Fitting a nanobody to a charged helix on a ferredoxin-like protein

A surface crowded with glutamate, lysine and arginine poses an awkward chemical problem. Water already solvates these side chains well, so a binder must repay whatever it displaces, and opposite charges sit close together. Such a site is the goal here, on a (2Fe-2S) ferredoxin domain-containing protein from Bacillaceae.

Target sequence: MKQLNHPFTKQLFLCNGKSCSRNGAEDVTKAIRDEIRQVNAEHDIHTTKTLCNGKCQEGPIVIVYPEGIWYGGMTEEGGRKLIERIIGKTEQ

Starting nanobody: QVQLVESGGGLVQPGGSLRLSCAASGSTSGIDTMGWYRQAPGEQRESVASMSSLGKIRYADSVKGRFTISRDNAKNTVALQMNSLKPEDTAVYYCHAIQELGRGLYSYWGQGTQVTVSS

This is the structural model for those sequences.
Amino acid sequence: MKQLNHPFTKQLFLCNGKSCSRNGAEDVTKAIRDEIRQVNAEHDIHTTKTLCNGKCQEGPIVIVYPEGIWYGGMTEEGGRKLIERIIGKTEQ
Amino acid sequence: QVQLVESGGGLVQPGGSLRLSCAASGSTSGIDTMGWYRQAPGEQRESVASMSSLGKIRYADSVKGRFTISRDNAKNTVALQMNSLKPEDTAVYYCHAIQELGRGLYSYWGQGTQVTVSS
Repeated sequence: MKQLNHPFTKQLFLCNGKSCSRNGAEDVTKAIRDEIRQVNAEHDIHTTKTLCNGKCQEGPIVIVYPEGIWYGGMTEEGGRKLIERIIGKTEQ
Repeated sequence: QVQLVESGGGLVQPGGSLRLSCAASGSTSGIDTMGWYRQAPGEQRESVASMSSLGKIRYADSVKGRFTISRDNAKNTVALQMNSLKPEDTAVYYCHAIQELGRGLYSYWGQGTQVTVSS
């Protein structure tokens, strides 16, 4: 095995397991990815769809790294706002 | 804590109009985006319209041109003018708000108001 040397600047884990999907996770994922594209942040923010993370009853779950922050009950507008905050925090 | 109270739902004929209103009360500092979601029986809840405190507006494609969102930032109220209503617009409409406090990001829901479009 080999340790990787290139961590992401920001990474979002987007739960799309069964319970999260029933609560609208696909719409949340689309909103987040569309917002990243609209603000030209594809190179700064990586998104990864995941299956069950053990908290899907609180879903849709979004987890932000490197900070390790968990959001439950995520909404489309909540996701867009999250991206805007990330970009505002990293502006020059 | 923020409380959202909706009003203005009801029964109308196709082609009719309704105006929904929502007021935020409680600890309302840091409220940014306010808007509306709807949920029809057996369907997932979907976004309808939103407006940021700076006036950025978003509409679902299915309501664009028929619905108009407006907002009074001083009173933390948001309204949805719904014109040319169709049976497909029948749903419970929920007020939604996003609050930003320092590093915290929170959202709140109203109890919902029923809109029924039927002849």

Residues are numbered sequentially along each chain, without an antibody numbering scheme. All structures and binding outcomes here are computed, and none has been measured. Every replacement is in the binder, and each mutant is built on and compared with the best design so far, the incumbent.

The first mutant has isoleucine in place of Arg58 and threonine in place of Ile98. Arg58, in CDR2, forms a salt bridge with the target's Glu35, hydrogen-bonds to Gln38 and lies against the like-charged Arg80. Ile98, in CDR3, rests on the target's Glu77, Gly78 and Lys81. Once these replacements are adopted, the binder is predicted to bind far more loosely. No reliable pose emerges, and either loss could be responsible.

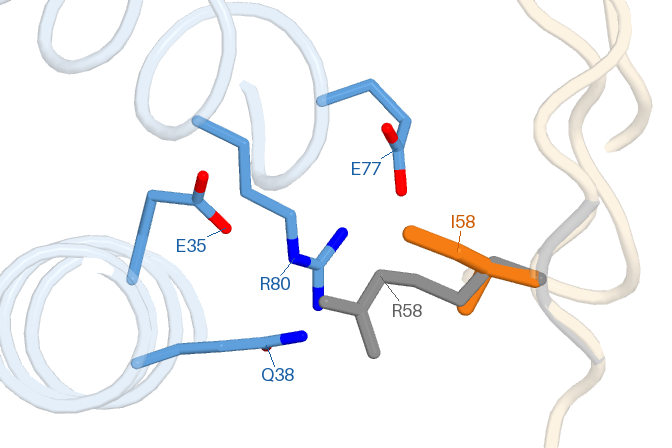
Isoleucine at 58, overlaid on the incumbent's pose near target Glu35, Gln38 and Arg80, with the old side chain gray, the new one orange and target residues blue. The close-ups each come from a single predicted structure, whose polar contacts are dashed; the description keeps to bonds found in a majority of the models.

Next comes valine in place of Thr28, a CDR1 residue with no steady target contact. The calculation suggests essentially unchanged binding. Valine makes no lasting contact either, and the starting design stays.

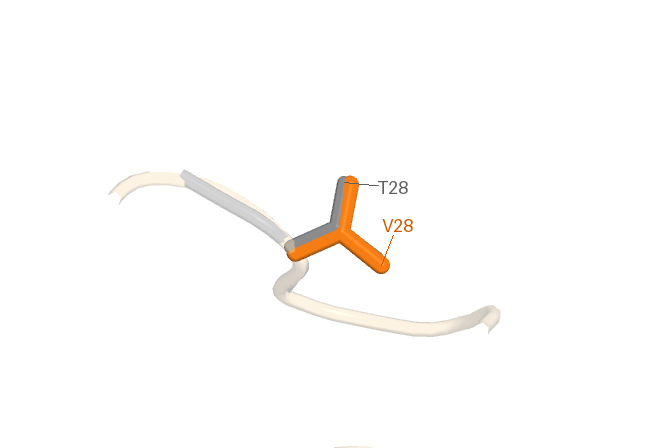
Valine replacing Thr28, with no target residue near enough to draw.

Now take arginine in place of Ser50, which sits in CDR2 against the target's Glu77 and hydrogen-bonds to it. It would seem that this leaves predicted affinity much lower. The model finds no convincing pose. Arginine complements glutamate in charge, but it probably cannot fit where serine does, and the target's Arg80 is close by.

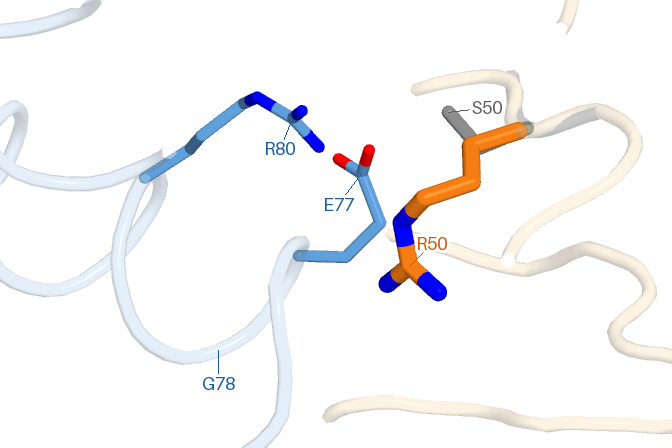
Arginine at 50, overlaid on the incumbent's pose near target Glu77, Gly78 and Arg80.

Another mutant puts valine in place of Arg58 and alanine in place of Ile98, the residues touching the target's Glu35 and Arg80 and its Glu77, Gly78 and Lys81, respectively. If both replacements are made, the binder is expected to bind far worse. Again the pose is unresolved. Losing a salt bridge and shrinking a hydrophobic contact are both plausible causes.

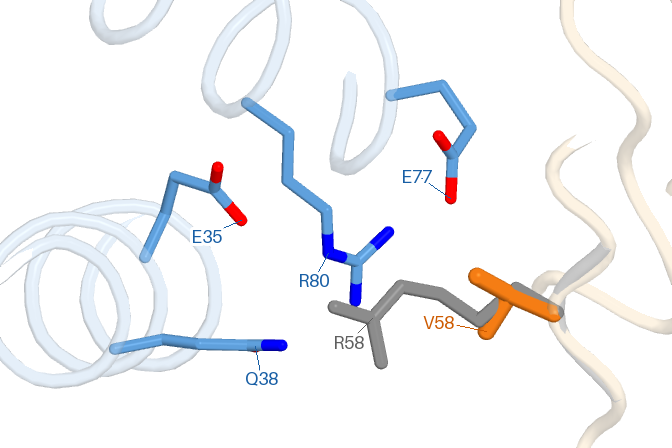
Valine at 58, overlaid on the incumbent's pose near target Glu35, Gln38 and Arg80.

Then there is glutamine in place of Gly102, whose backbone in CDR3 hydrogen-bonds to the target's Arg85. This is expected to strengthen the complex, and the mutant becomes the incumbent. The bond persists, a second backbone bond to Arg85 shifts from the binder's Arg103 to Leu101, and the binder's Glu100 now packs against the target's Lys81. Glutamine is less flexible in its backbone than glycine, so it may steady the loop.

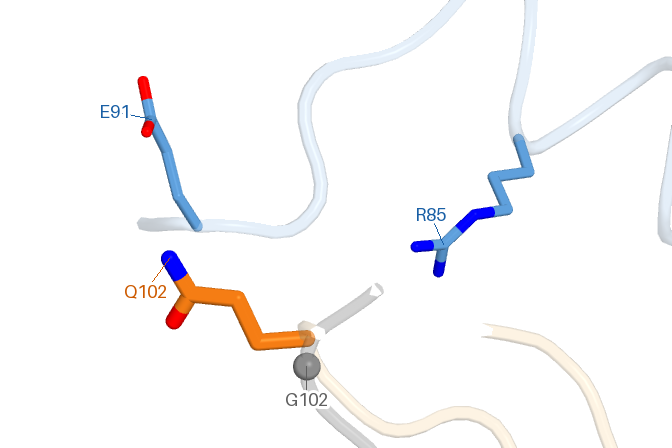
Glutamine replacing Gly102, with target Arg85 and Glu91.

The following mutant has threonine in place of Ile57, a CDR2 residue without steady contact, and glycine in place of Gln102, which bonds to the target's Arg85. With these adopted, the modelled binder holds more loosely. Thr57 finds no partner, and the backbone bond moves from Leu101 back to Arg103. This reversal points to the glycine, though threonine may contribute.

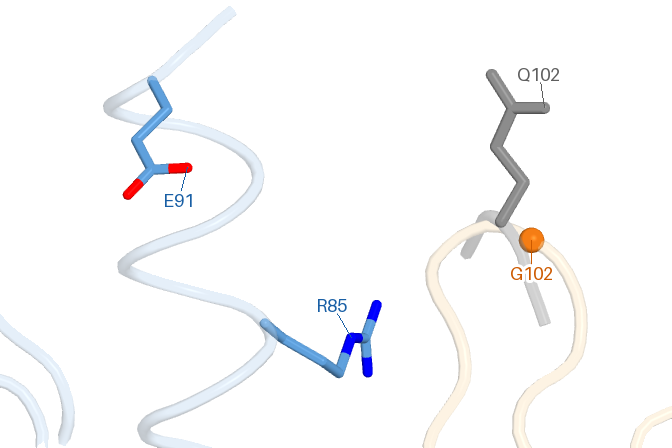
Glycine replacing Gln102, with target Arg85 and Glu91.

Glycine in place of Gln102 is also tried with arginine in place of Leu101. Both old residues bond to the target's Arg85 through their backbones. The prediction suggests much poorer binding. Arg101 makes no steady contact and Gly102 only grazes Arg85, although the binder's Arg103 regains its bond. A looser loop carrying extra positive charge may sit badly beside a target arginine. Gln102 stays.

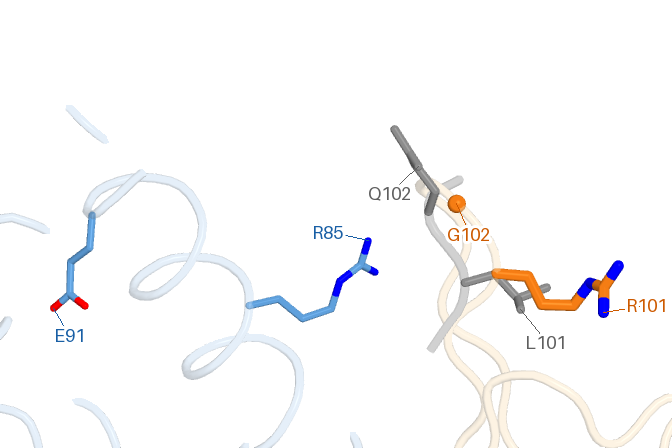
Arginine at 101 and glycine at 102, with target Arg85 and Glu91.

Next are tyrosine in place of Thr33, which touches the target's Glu77 from CDR1, and valine in place of Leu54, a CDR2 residue with no steady contact. It would seem that the pair leaves computed affinity higher, and both are carried forward. Tyr33 spreads over the target's Glu77, Arg80, Lys81 and Glu84 and hydrogen-bonds to Glu84. The binder's framework Tyr37 gains bonds to Glu77 and the Glu76 backbone, while its Arg58 loses the bridge to Glu35. An aromatic ring suits the carbon stems of long charged side chains, and Val54 stays out of contact, so tyrosine is the likelier cause, though it is not tested alone.

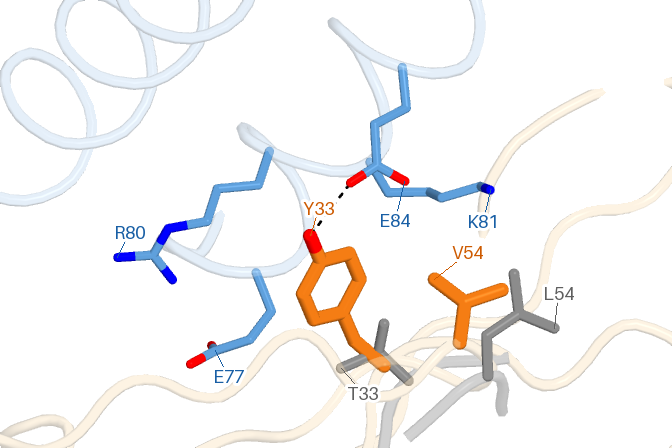
Tyrosine at 33 and valine at 54, with target Glu77, Arg80, Lys81 and Glu84.

Consider glutamine in place of Ile98, which covers the target's Glu77, Gly78 and Lys81, with alanine in place of Ser107, a CDR3 residue brushing the target's Gly73. If these are made, the binder is predicted to bind far worse. No dependable pose remains. The exposed helix surface at Gly78 may suit a hydrocarbon better than an amide.

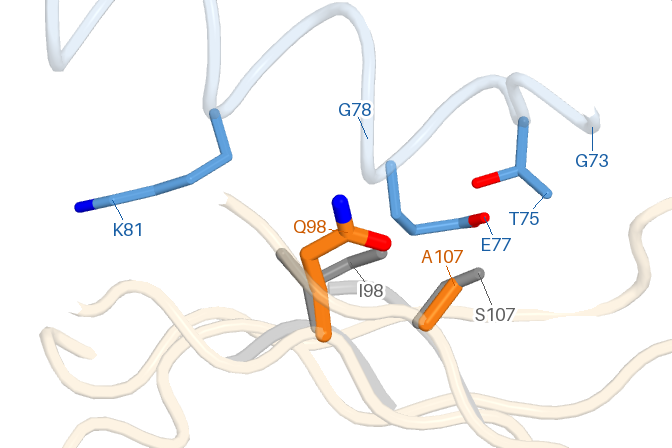
Glutamine at 98 and alanine at 107, overlaid on the incumbent's pose near target Gly73, Glu77, Gly78 and Lys81.

Elsewhere in CDR3 comes proline in place of Leu105, which nestles among the target's Tyr71, Lys81, Leu82 and Arg85. This is expected to weaken the complex. Proline reaches only Tyr71, and the binder's Arg58 loses a salt bridge it has formed with the target's Glu76. The short ring probably leaves this greasy hollow underfilled.

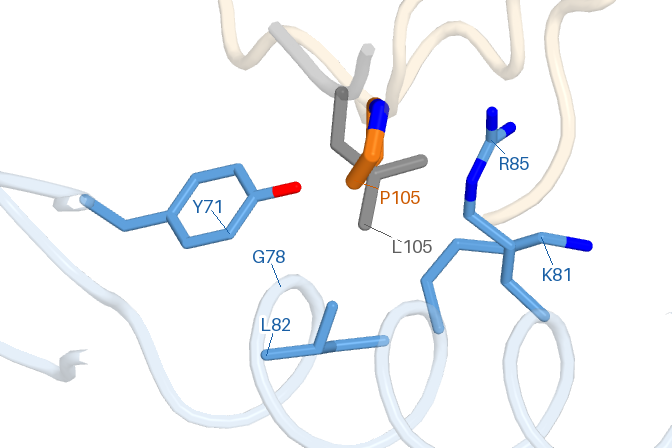
Proline replacing Leu105, with target Tyr71, Lys81, Leu82 and Arg85.

Alanine in place of Ser107, at the edge of the target's Gly73, now appears alone. Once it is adopted, the modelled binder binds about as before, so the incumbent stays. The faint contact disappears at no evident cost, which implicates Gln98 in the earlier pairing.

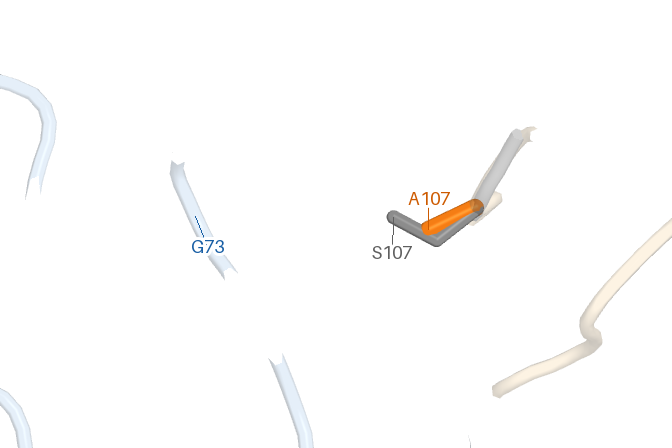
Alanine replacing Ser107, with target Gly73.

Another mutant has histidine in place of Tyr33, which spans the target's Glu77 to Glu84, and glutamate in place of Leu105, which sits against its Tyr71 and Leu82. The calculation suggests far poorer binding. There is no credible pose to inspect. Burying a charge in the hollow is probably costly, and histidine may also cover less of the helix.

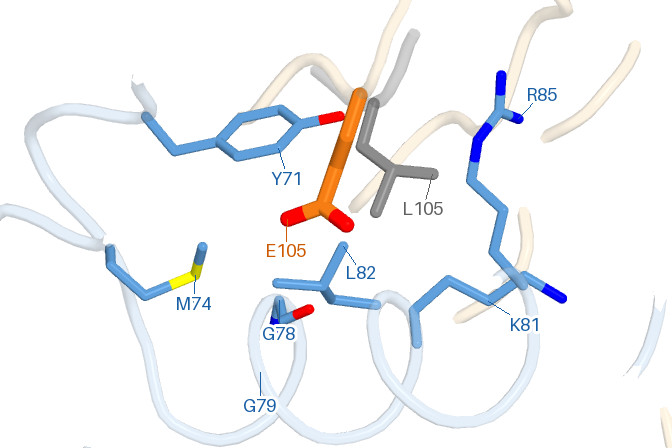
Glutamate at 105, overlaid on the incumbent's pose near target Tyr71, Lys81, Leu82 and Arg85.

Now come arginine in place of Tyr33 and glutamine in place of Ile98, two residues that both lean on the target's Glu77 and Lys81. It would seem that predicted affinity ends up much lower. The pose is again uncertain. Gln98 is already suspect, so this says little about arginine.

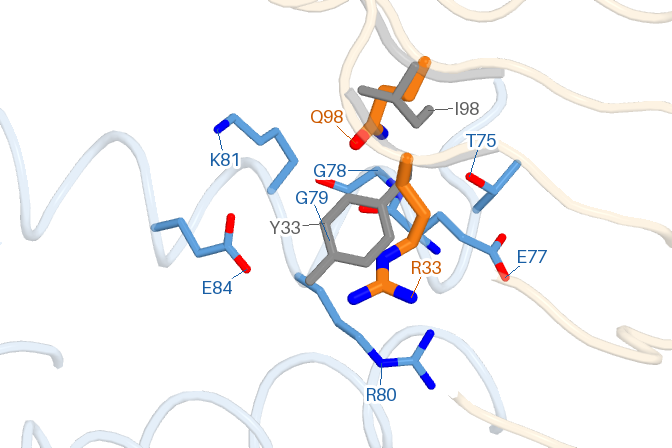
Arginine at 33 and glutamine at 98, overlaid on the incumbent's pose near target Glu77, Arg80, Lys81 and Glu84.

Then comes histidine in place of Glu100, a CDR3 residue that packs against and forms salt bridges with the target's Lys81 and Arg85. If this is made, the binder is expected to bind far worse. The model cannot place it with confidence, presumably because histidine offers no negative charge to either partner.

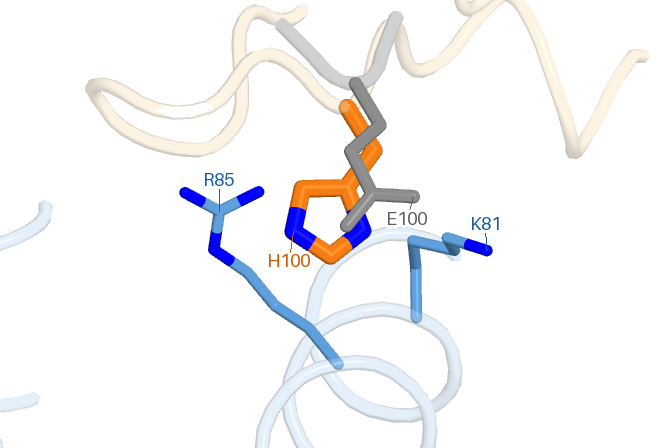
Histidine at 100, overlaid on the incumbent's pose near target Lys81 and Arg85.

Back in CDR2, take isoleucine in place of Ser53, which has no steady target contact. This is expected to leave the complex about as stable. Isoleucine also stays clear, and it is not kept. The bridge from the binder's Arg58 to the target's Glu76 lapses, so that bond may matter little.

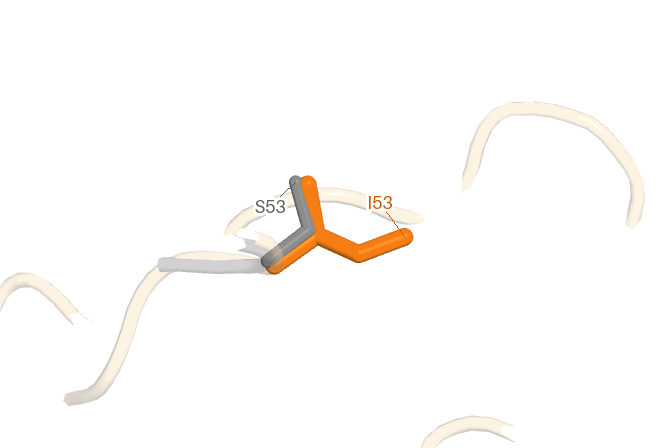
Isoleucine replacing Ser53, with no target residue near enough to draw.

Another CDR3 mutant puts glutamine in place of Arg103, which now only skims the target's Arg85. Once it is adopted, predicted binding is much as before. Glutamine is just as peripheral, and the incumbent stands.

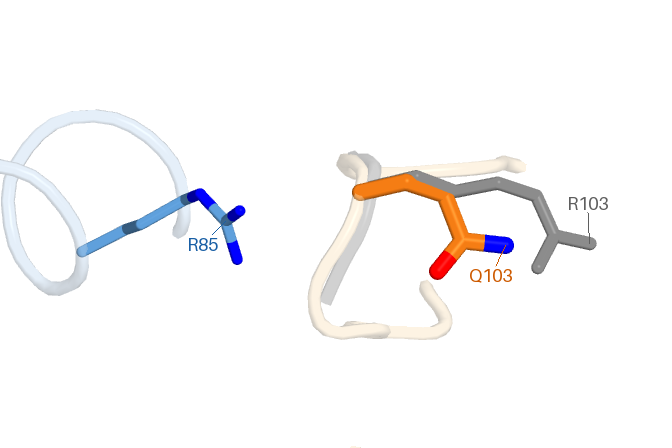
Glutamine replacing Arg103, with target Arg85.

The best design overall carries Tyr33, Val54 and Gln102. It is predicted to bind far better than the start, with moderate confidence in the modelled interface.

Final nanobody: QVQLVESGGGLVQPGGSLRLSCAASGSTSGIDYMGWYRQAPGEQRESVASMSSVGKIRYADSVKGRFTISRDNAKNTVALQMNSLKPEDTAVYYCHAIQELQRGLYSYWGQGTQVTVSS

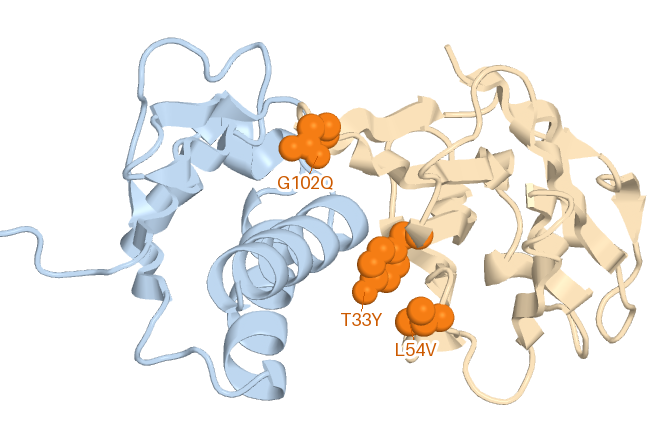
The final complex, with the target pale blue, the binder pale orange and the changed side chains as orange spheres.

The predictions favor a binder that covers the target's helix from Glu77 to Arg85. That means a hydrophobic isoleucine at binder position 98 over the target's Gly78, leucine at 105 against its Tyr71 and Leu82, and glutamate at 100 to meet its Lys81 and Arg85. They also favor a small polar residue at 50 beside the target's Glu77, glutamine over glycine at 102, and probably tyrosine at 33 across the charged side chains. Arg58 is never replaced alone, so its worth is unsettled, while positions 28, 53, 103 and 107 tolerate the replacements tried. The things to avoid appear to be bulk at 50, polar or shortened side chains at 98 and 105, and loss of the negative charge at 100.